# Mutations in an antibody Fv modelled against a DUF4286 family protein

The binder covered a helical surface of a DUF4286 family protein from an Actinomycetes bacterium, where acidic side chains lay among aromatic and small nonpolar ones.

Target sequence: MDMSTQDPFFVAGFDVTADADTEFNEWYDSVHIPDALGIGGFRSVTRLVRAGEYDNTFGPKYLNLYQVSSQSDFEAGWDTDYRRASSADFNRWGPSLRNGHVGLYVPFER

Starting antibody Fv: VH: EVQLQESGTELVKPGASVKISCKASGYDFKYYKMHWVKQRPEQGLEWIGYILPQNGKTKYNEKFKVKATLTADQSSSTAYMQLNSLTSEDSAVYFCKRRGTGPPGGDYWGQGTTLTVSS VL: DIELTQSPSSLSASLGGKVTITCKASQDVYARLGWYQHKPGKGPRLLIHYASILQPGIPSRFRGSGSGRDYSFSISNLEGGDIATYYCLQRGITWTFGGGTKLEIK

In silico complex, binder last:
């Protein structure tokens, strides 16, 4: 992943229950990511897993960083039936997910 | 614009191996799975498998797990499919395909590579 | 492995008419089912994704529906350009194509 770009990121983070962990991640990688990358504005994804816990560590076990071309492209793609269908398929995993967080992040002006 | 350019038509003998290429352009090759599909008139379309160029991870249709080997070269943005121990059943058109592409979710297919296995 | 049983294997219909093709999955595919048009010498063309979502540029006379294991695809106001073989495809962790339906227009 090239973090040097000024592109926004759509960040999706969550924990997965132990009994669903293997199956969910295989589904996410093989089914959800390819569908998500078909949403307008989405360019790439990097999947991260929390390596350990350090003083006051907080946050989800899995992070998925979706690079998007612009905030306006993201917003146009987000308001589509295609994206809603992809989200509905994801939401079926709800009973197996914990501490879910999503958001669009833009470069911080320094 | 996304384009997938496959290698040309192949005529090969039974028992040989062949390597079909699919050169990608117009997108960041390493982040998208490349799928391969076999087409024959009697069998229709059959999914062979995919490769993720970023890390070389593959998934195969069980029917093709021994027959096909998928590889990718990030530096040339080219995916490859090697077919081993060719028989007349392998005579087909083979497509490469990028899944989940373009707004909204369009498909990108190679032009197809015709493989003829004849004795 | 998920099997798709597509019916019928062939159809003959008149210009301006309507045809319906079905696709039955061996297990729930959660609407992860698309419909493709394939003409000789060209790559397959995606018409419908997620069972019912029409791809951009595809006329609304193409329609998909269904859920669970049972899916339908129809073409209304048939045109000569609709002569093709049509396939359903489930796109889970692995992919499965239906057996195809060859459409003739007389």

No experiment stands behind these structures or binding outcomes; all are predictions. Binder residues carry the prefix VH or VL and are numbered sequentially along each chain, while unprefixed residues belong to the target. Each candidate was made from the running best and compared with it.

## The D29–P34 stretch and its neighbours

The first candidate carried VH K33Y, in CDR-H1, where the lysine only grazed D29 and S30. The variant looked like a much better binder in the prediction and became the running best. The tyrosine hydrogen-bonded to the D29 backbone and lay against D29, S30 and P34, while VH Y50 gained contact with S30. A broad ring probably covered this patch better than a flexible lysine.

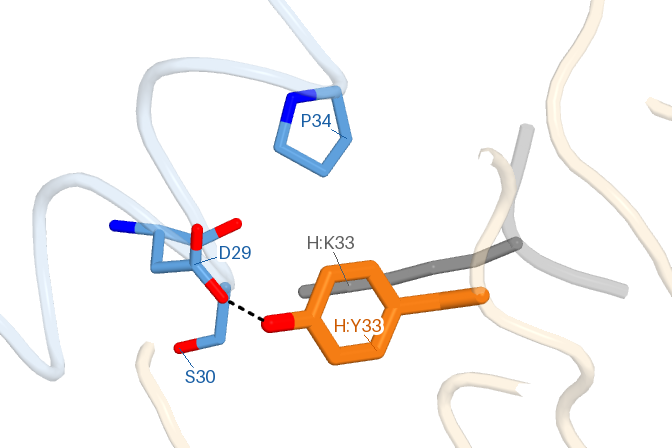
VH K33Y beside D29, S30 and P34, with the old side chain gray, the new one orange and target residues blue. Here and below, any dashes link polar atoms that lie close in one sampled model; the text counts only contacts that most of the models share.

The next candidate combined VH Y33K, reversing that mutation, with VL Y50F and VL I93F. VL Y50 had hydrogen-bonded to D35 and touched D35, Y82, A85 and S86; VL I93 had touched E26 and W27. Predicted binding was much weaker. Both phenylalanines kept the packing, but the hydrogen bonds from VH Y33 and VL Y50 disappeared, as did the salt bridge between VH K59 and E26. The reversal alone could plausibly explain the decline.

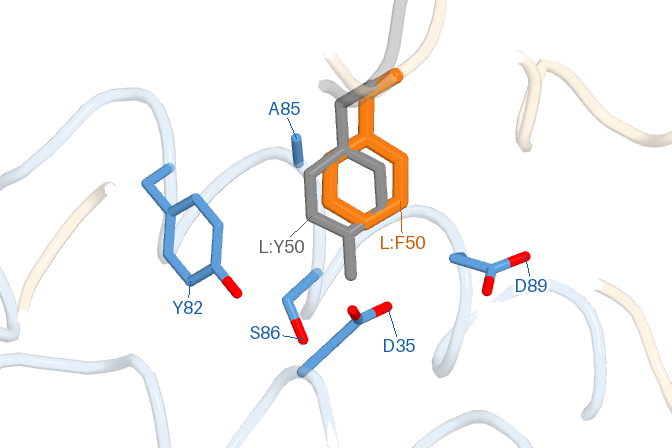
VL Y50F with D35, Y82, A85, S86 and D89.

## The light chain at D35, Y82 and W27

VL H49S replaced a framework histidine that hydrogen-bonded to D35 and rested on Y82. Put simply, the binder was expected to stick about as before, and the mutation was not kept. Serine scarcely reached Y82, suggesting that the histidine's contacts were dispensable.

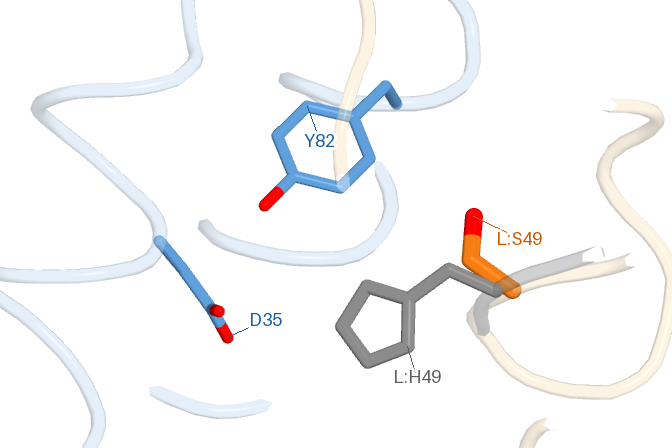
VL H49S with D35 and Y82.

VL I93V shortened the CDR-L3 side chain lying against E26 and W27. Once it was introduced, the modelled binder became neither tighter nor weaker, and isoleucine stayed. Valine reached the same residues, so the extra carbon apparently added little.

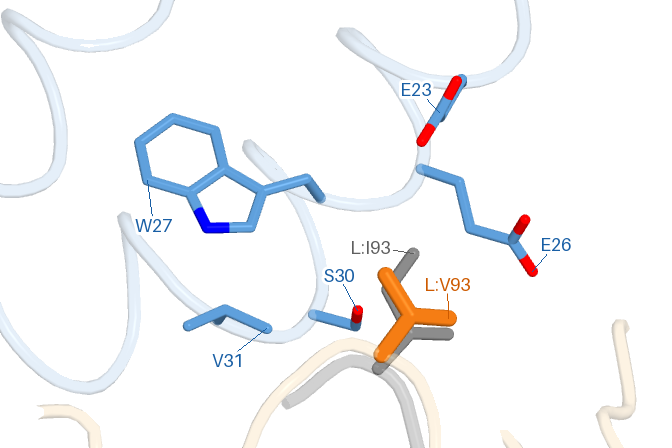
VL I93V with E26, W27 and their neighbours.

VH Y33E, VL H49R and VL I93F together altered the residues contacting D29, S30 and P34, D35 and Y82, and E26 and W27, respectively. Computed binding worsened. The pose shifted: the glutamate hydrogen-bonded to S30, the arginine to the G38 backbone, and the phenylalanine still met E26 and W27. VH K57 replaced VH K59 at E26, and VH R99 lost its salt bridge to D35. Placing glutamate near the acidic D29 may have been unfavorable, but its effect was not isolated.

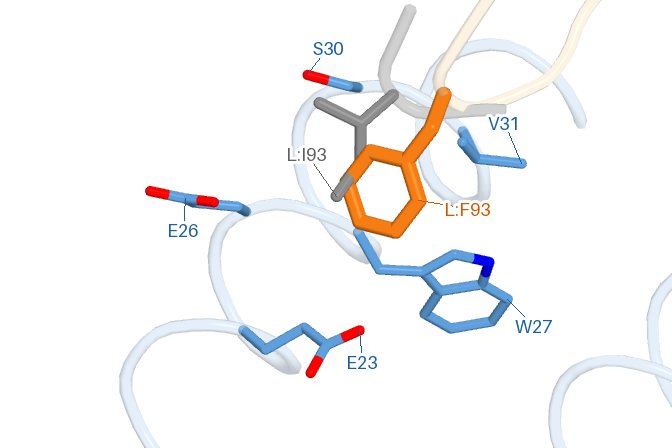
VL I93F with E26, W27 and their neighbours.

## CDR-H3 and the flanking loops

Another candidate combined VH R99W, VH G102K and VL Y30F. VH R99 had touched P34 and formed a salt bridge with D35, VH G102 had brushed G38, and VL Y30 had rested on R92. The combination helped predicted binding, and all three mutations were carried forward. The tryptophan met P34 and hydrogen-bonded to D35, the lysine packed against G38, and the phenylalanine stayed on R92. New hydrogen bonds joined VH T101 to Y82 and VL R91 to the V31 backbone. The gain could not be assigned to any one mutation.

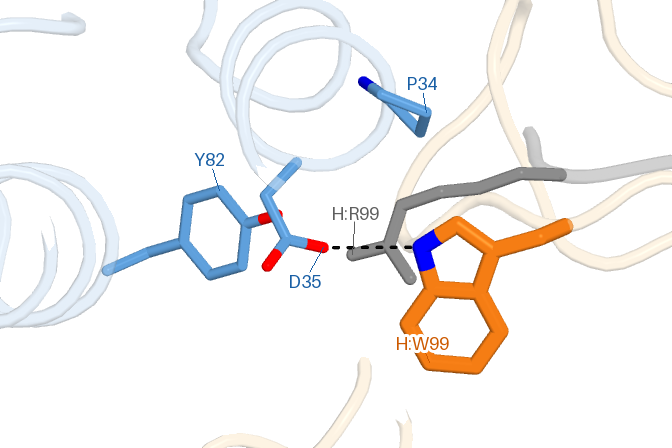
VH R99W with P34, D35 and Y82.

VH Y33A, VH G105E and VL I93P came next. The tyrosine had covered D29 and S30, the glycine had made no lasting contact, and the isoleucine had touched E26 and W27. This variant looked like a worse binder in the model. Neither alanine nor glutamate engaged the target steadily. Proline added contact with V31, but VL R91 lost its backbone hydrogen bond there. Removal of the tyrosine ring was a plausible, unisolated cause.

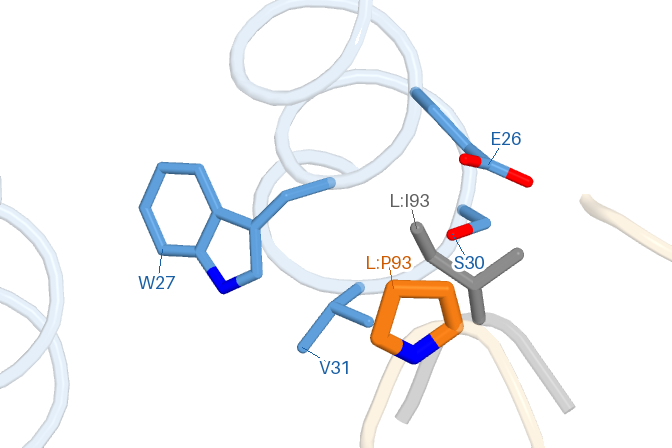
VL I93P with E26, W27, S30 and V31.

## The V31–D35 patch and Y82

VL R91H replaced a CDR-L3 arginine that lay against V31, hydrogen-bonded to its backbone and formed a salt bridge with D35. Binding was predicted to be weaker. Histidine made only glancing contact with either residue, and VH W99 lost its hydrogen bond to D35. The shorter, mostly neutral side chain probably lacked the necessary reach and charge.

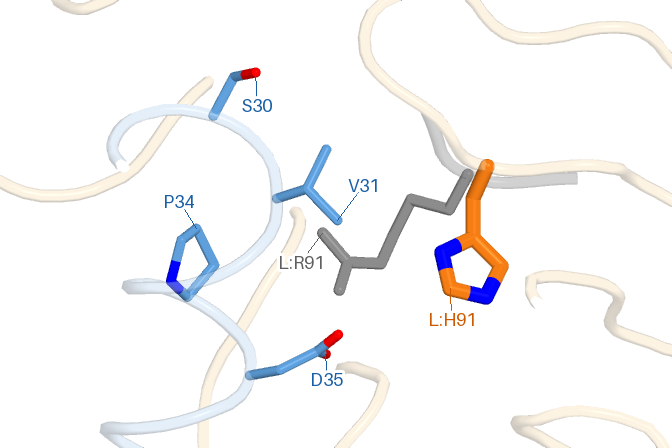
VL R91H with S30, V31, P34 and D35.

VL R91Y put a larger ring in place of the same arginine at V31 and D35. The mutation made the modelled binder stick far less tightly. Tyrosine only skimmed V31, while the contacts of VH W99 with D35 and VH T101 with Y82 loosened. Bulk apparently could not substitute for arginine's charged, hydrogen-bonding tip.

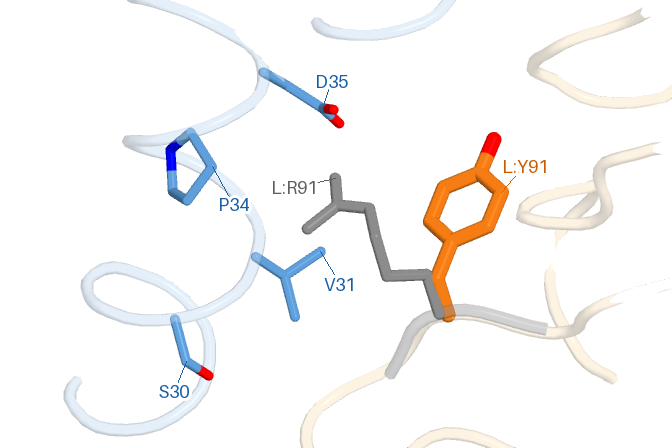
VL R91Y with S30, V31, P34 and D35.

VL Y50P removed the CDR-L2 tyrosine that hydrogen-bonded to D35 and spread across D35, Y82, A85 and S86. With it, the design became a tighter binder by prediction and took over as the running best. Proline touched only Y82. VH T101 gained a hydrogen bond to the P34 backbone and packing against L37 and G38, although VH Y33 left D29 and VH W99 lost its bond to D35. The smaller residue may have let CDR-H3 settle closer; the local contacts alone did not explain the gain.

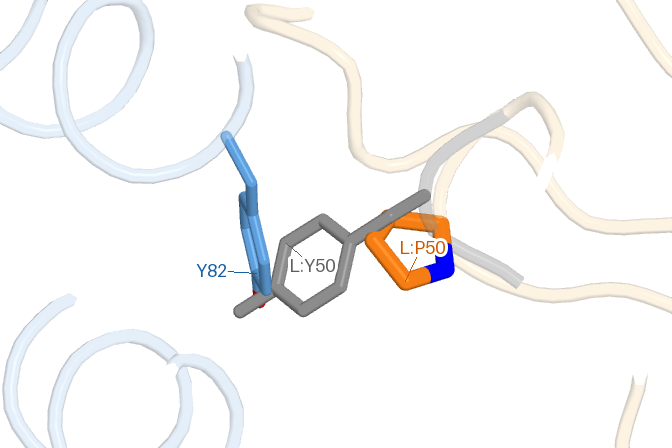
VL Y50P with Y82, the old binder laid onto the new pose.

## The acidic residues E26, D35 and D89

VH K59N, VL R32H and VL I93E were tested together. The lysine had paired with E26, the arginine had touched V31 and formed salt bridges with D35 and D89, and the isoleucine had rested on W27. Computed binding worsened sharply. The complex could not be modelled with confidence, so no new contacts could be assigned. Removing positive charge and adding negative charge probably suited this acidic surface poorly.

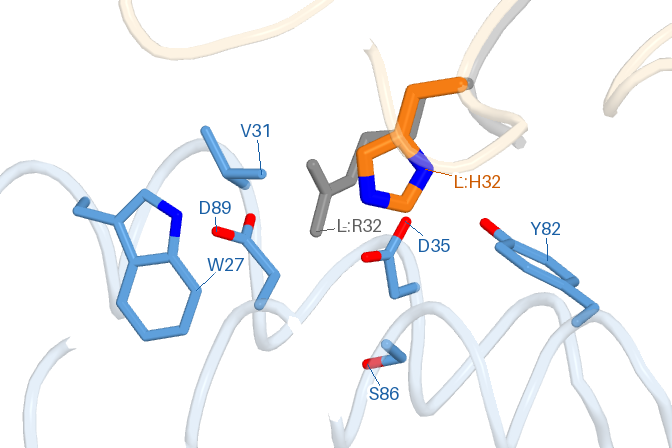
VL R32H with target residues including V31, D35 and D89, the variant laid onto the earlier design's pose.

## Contacts around G38 and A85

VH T101V changed the threonine that hydrogen-bonded to the P34 backbone and touched P34, L37 and G38. It neither helped nor hurt predicted binding and was not adopted. The similarly shaped valine kept only the L37 and G38 contacts, suggesting that fit mattered more than the hydroxyl.

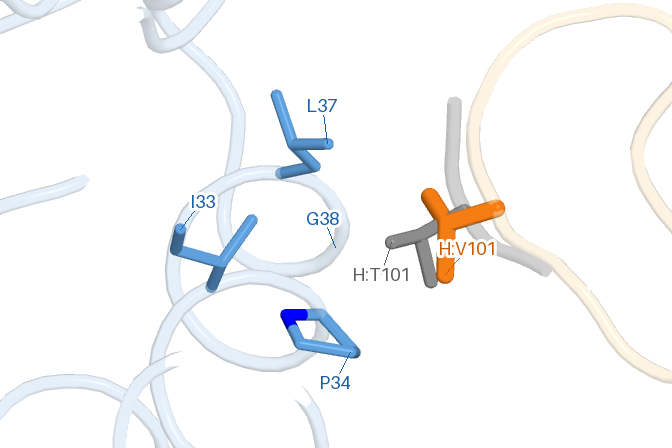
VH T101V with I33, P34, L37 and G38.

VL A31P replaced a CDR-L1 alanine in light contact with Y82 and A85. The variant looked like a worse binder in the calculation. Proline packed against A85, but neighbouring VL F30 lost that contact, perhaps because the loop was more constrained.

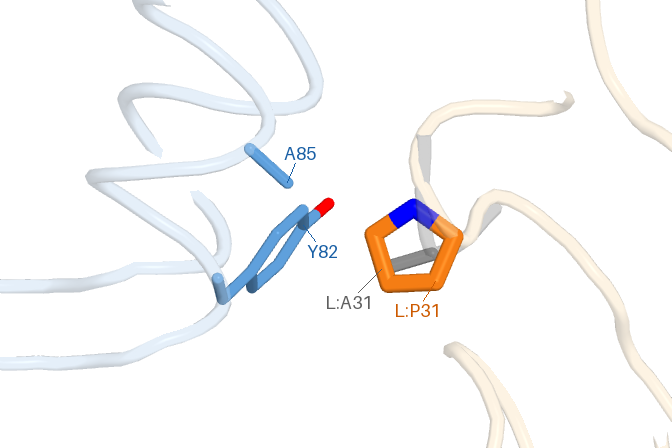
VL A31P with Y82 and A85.

VL F30L, VL P50Y and VL G92T were then combined. The phenylalanine had spanned A85, A88, D89 and R92, the proline had touched Y82, and the glycine had grazed V31. Modelled binding was much weaker. In a shifted pose, leucine retained only R92 and threonine brushed W27 and V31. Tyrosine recovered its former contacts, while VH T101 lost its hold on P34, L37 and G38. This fitted a trade-off between VL Y50 and CDR-H3, without isolating the cause.

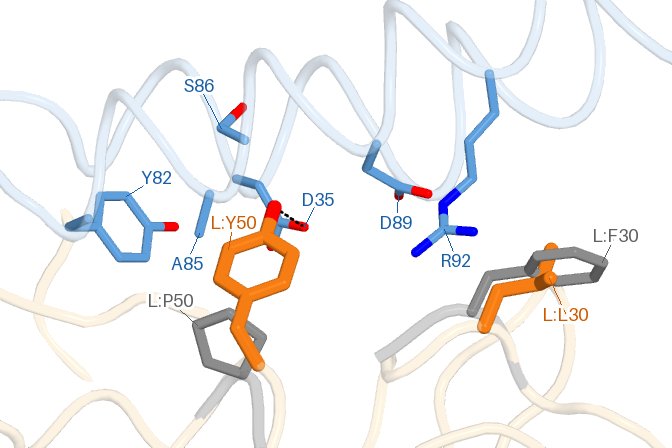
VL P50Y and VL F30L with D35, Y82, A85, S86, D89 and R92, the old binder laid onto the new pose.

## Side chains along the two helical stretches

VH K59N, now alone, replaced the CDR-H2 lysine paired with E26. The binder was expected to stick far less tightly. Asparagine hardly reached E26, and VH W99 lost contact with P34. The salt bridge appeared important, and its loss may have accounted for much of the earlier decline involving this mutation.

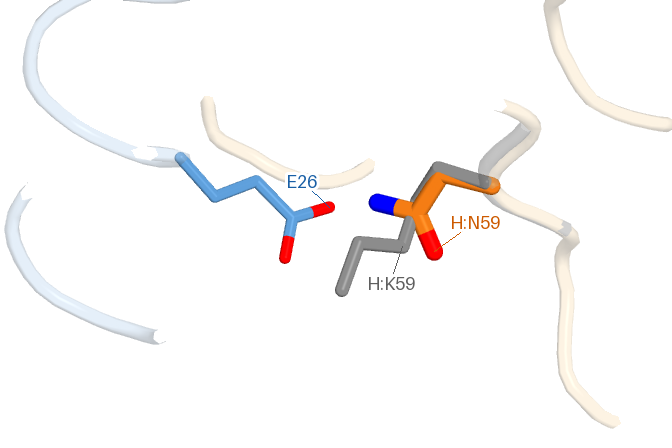
VH K59N with E26.

VL I93L exchanged the isoleucine on W27 for its isomer. The design became neither a tighter nor a weaker binder in the model, so isoleucine remained. Leucine touched both E26 and W27. As with valine, the site seemed tolerant of modest changes in aliphatic shape.

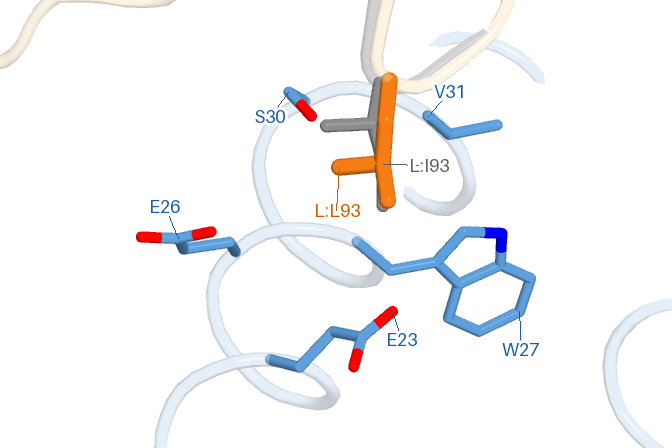
VL I93L with E26, W27 and their neighbours.

VL R91K kept the charge of an arginine that now hydrogen-bonded to Y82 and the V31 backbone while pairing with D35. Predicted binding worsened greatly. Lysine made no persistent target contact. Together with the histidine and tyrosine results, this suggested a need for arginine's long reach and branched guanidinium group, beyond charge alone.

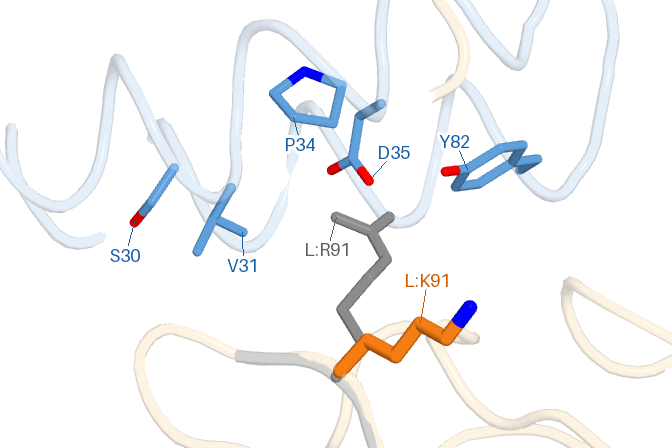
VL R91K with S30, V31, P34, D35 and Y82.

VL F30L, on its own, replaced the ring spanning A85, A88, D89 and R92. It hurt computed binding severely. Leucine merely brushed D89, the pose shifted, and VH T101 lost its P34 backbone bond and G38 contact. The flat ring probably steadied the binder on this helix, and its removal could explain much of the earlier combination's decline.

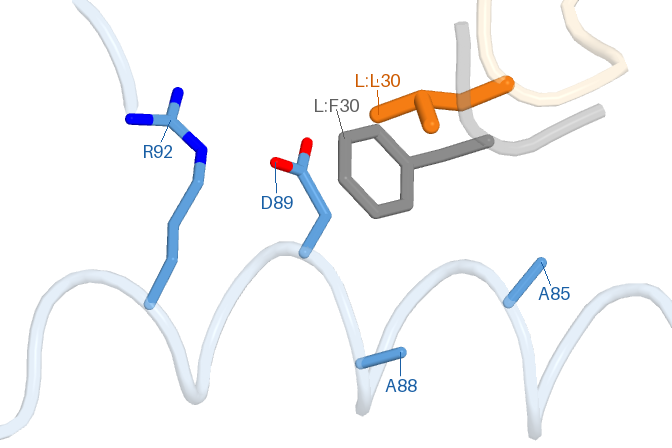
VL F30L with A85, A88, D89 and R92.

## What the predictions favor at this surface

The best design overall carried VH K33Y, VH R99W, VH G102K, VL Y30F and VL Y50P. It was predicted to bind far better than the start, with a confidently modelled interface.

Final sequence: VH: EVQLQESGTELVKPGASVKISCKASGYDFKYYYMHWVKQRPEQGLEWIGYILPQNGKTKYNEKFKVKATLTADQSSSTAYMQLNSLTSEDSAVYFCKRWGTKPPGGDYWGQGTTLTVSS VL: DIELTQSPSSLSASLGGKVTITCKASQDVFARLGWYQHKPGKGPRLLIHPASILQPGIPSRFRGSGSGRDYSFSISNLEGGDIATYYCLQRGITWTFGGGTKLEIK

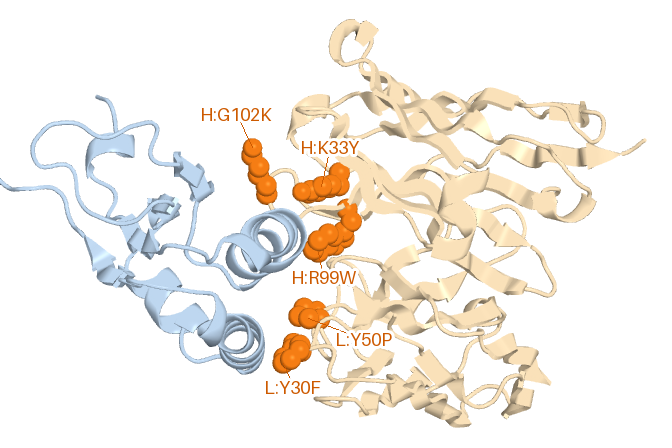
The whole final complex, with the target pale blue, the binder pale orange and side chains that differ from the start as orange spheres.

The predictions favored long, basic side chains facing the target's acids: VH K59 at E26, and VL R91 at D35, where arginine also bonded to V31 and Y82. VL R32 bridged D35 and D89, although it was never tested alone. Aromatic rings suited the flanking patches, with VH Y33 on S30 and VL F30 across A85–R92. VH W99 covered P34, but its individual contribution was unresolved.

Proline was preferred to tyrosine at VL 50, beside Y82. VH 101 accepted threonine or valine against L37 and G38, and VL 93 accepted isoleucine, valine or leucine against W27. The predictions argued against replacing VL R91, even with lysine, removing the charge of VH K59, giving up the ring at VH 33 or VL 30, and placing proline at VL 31.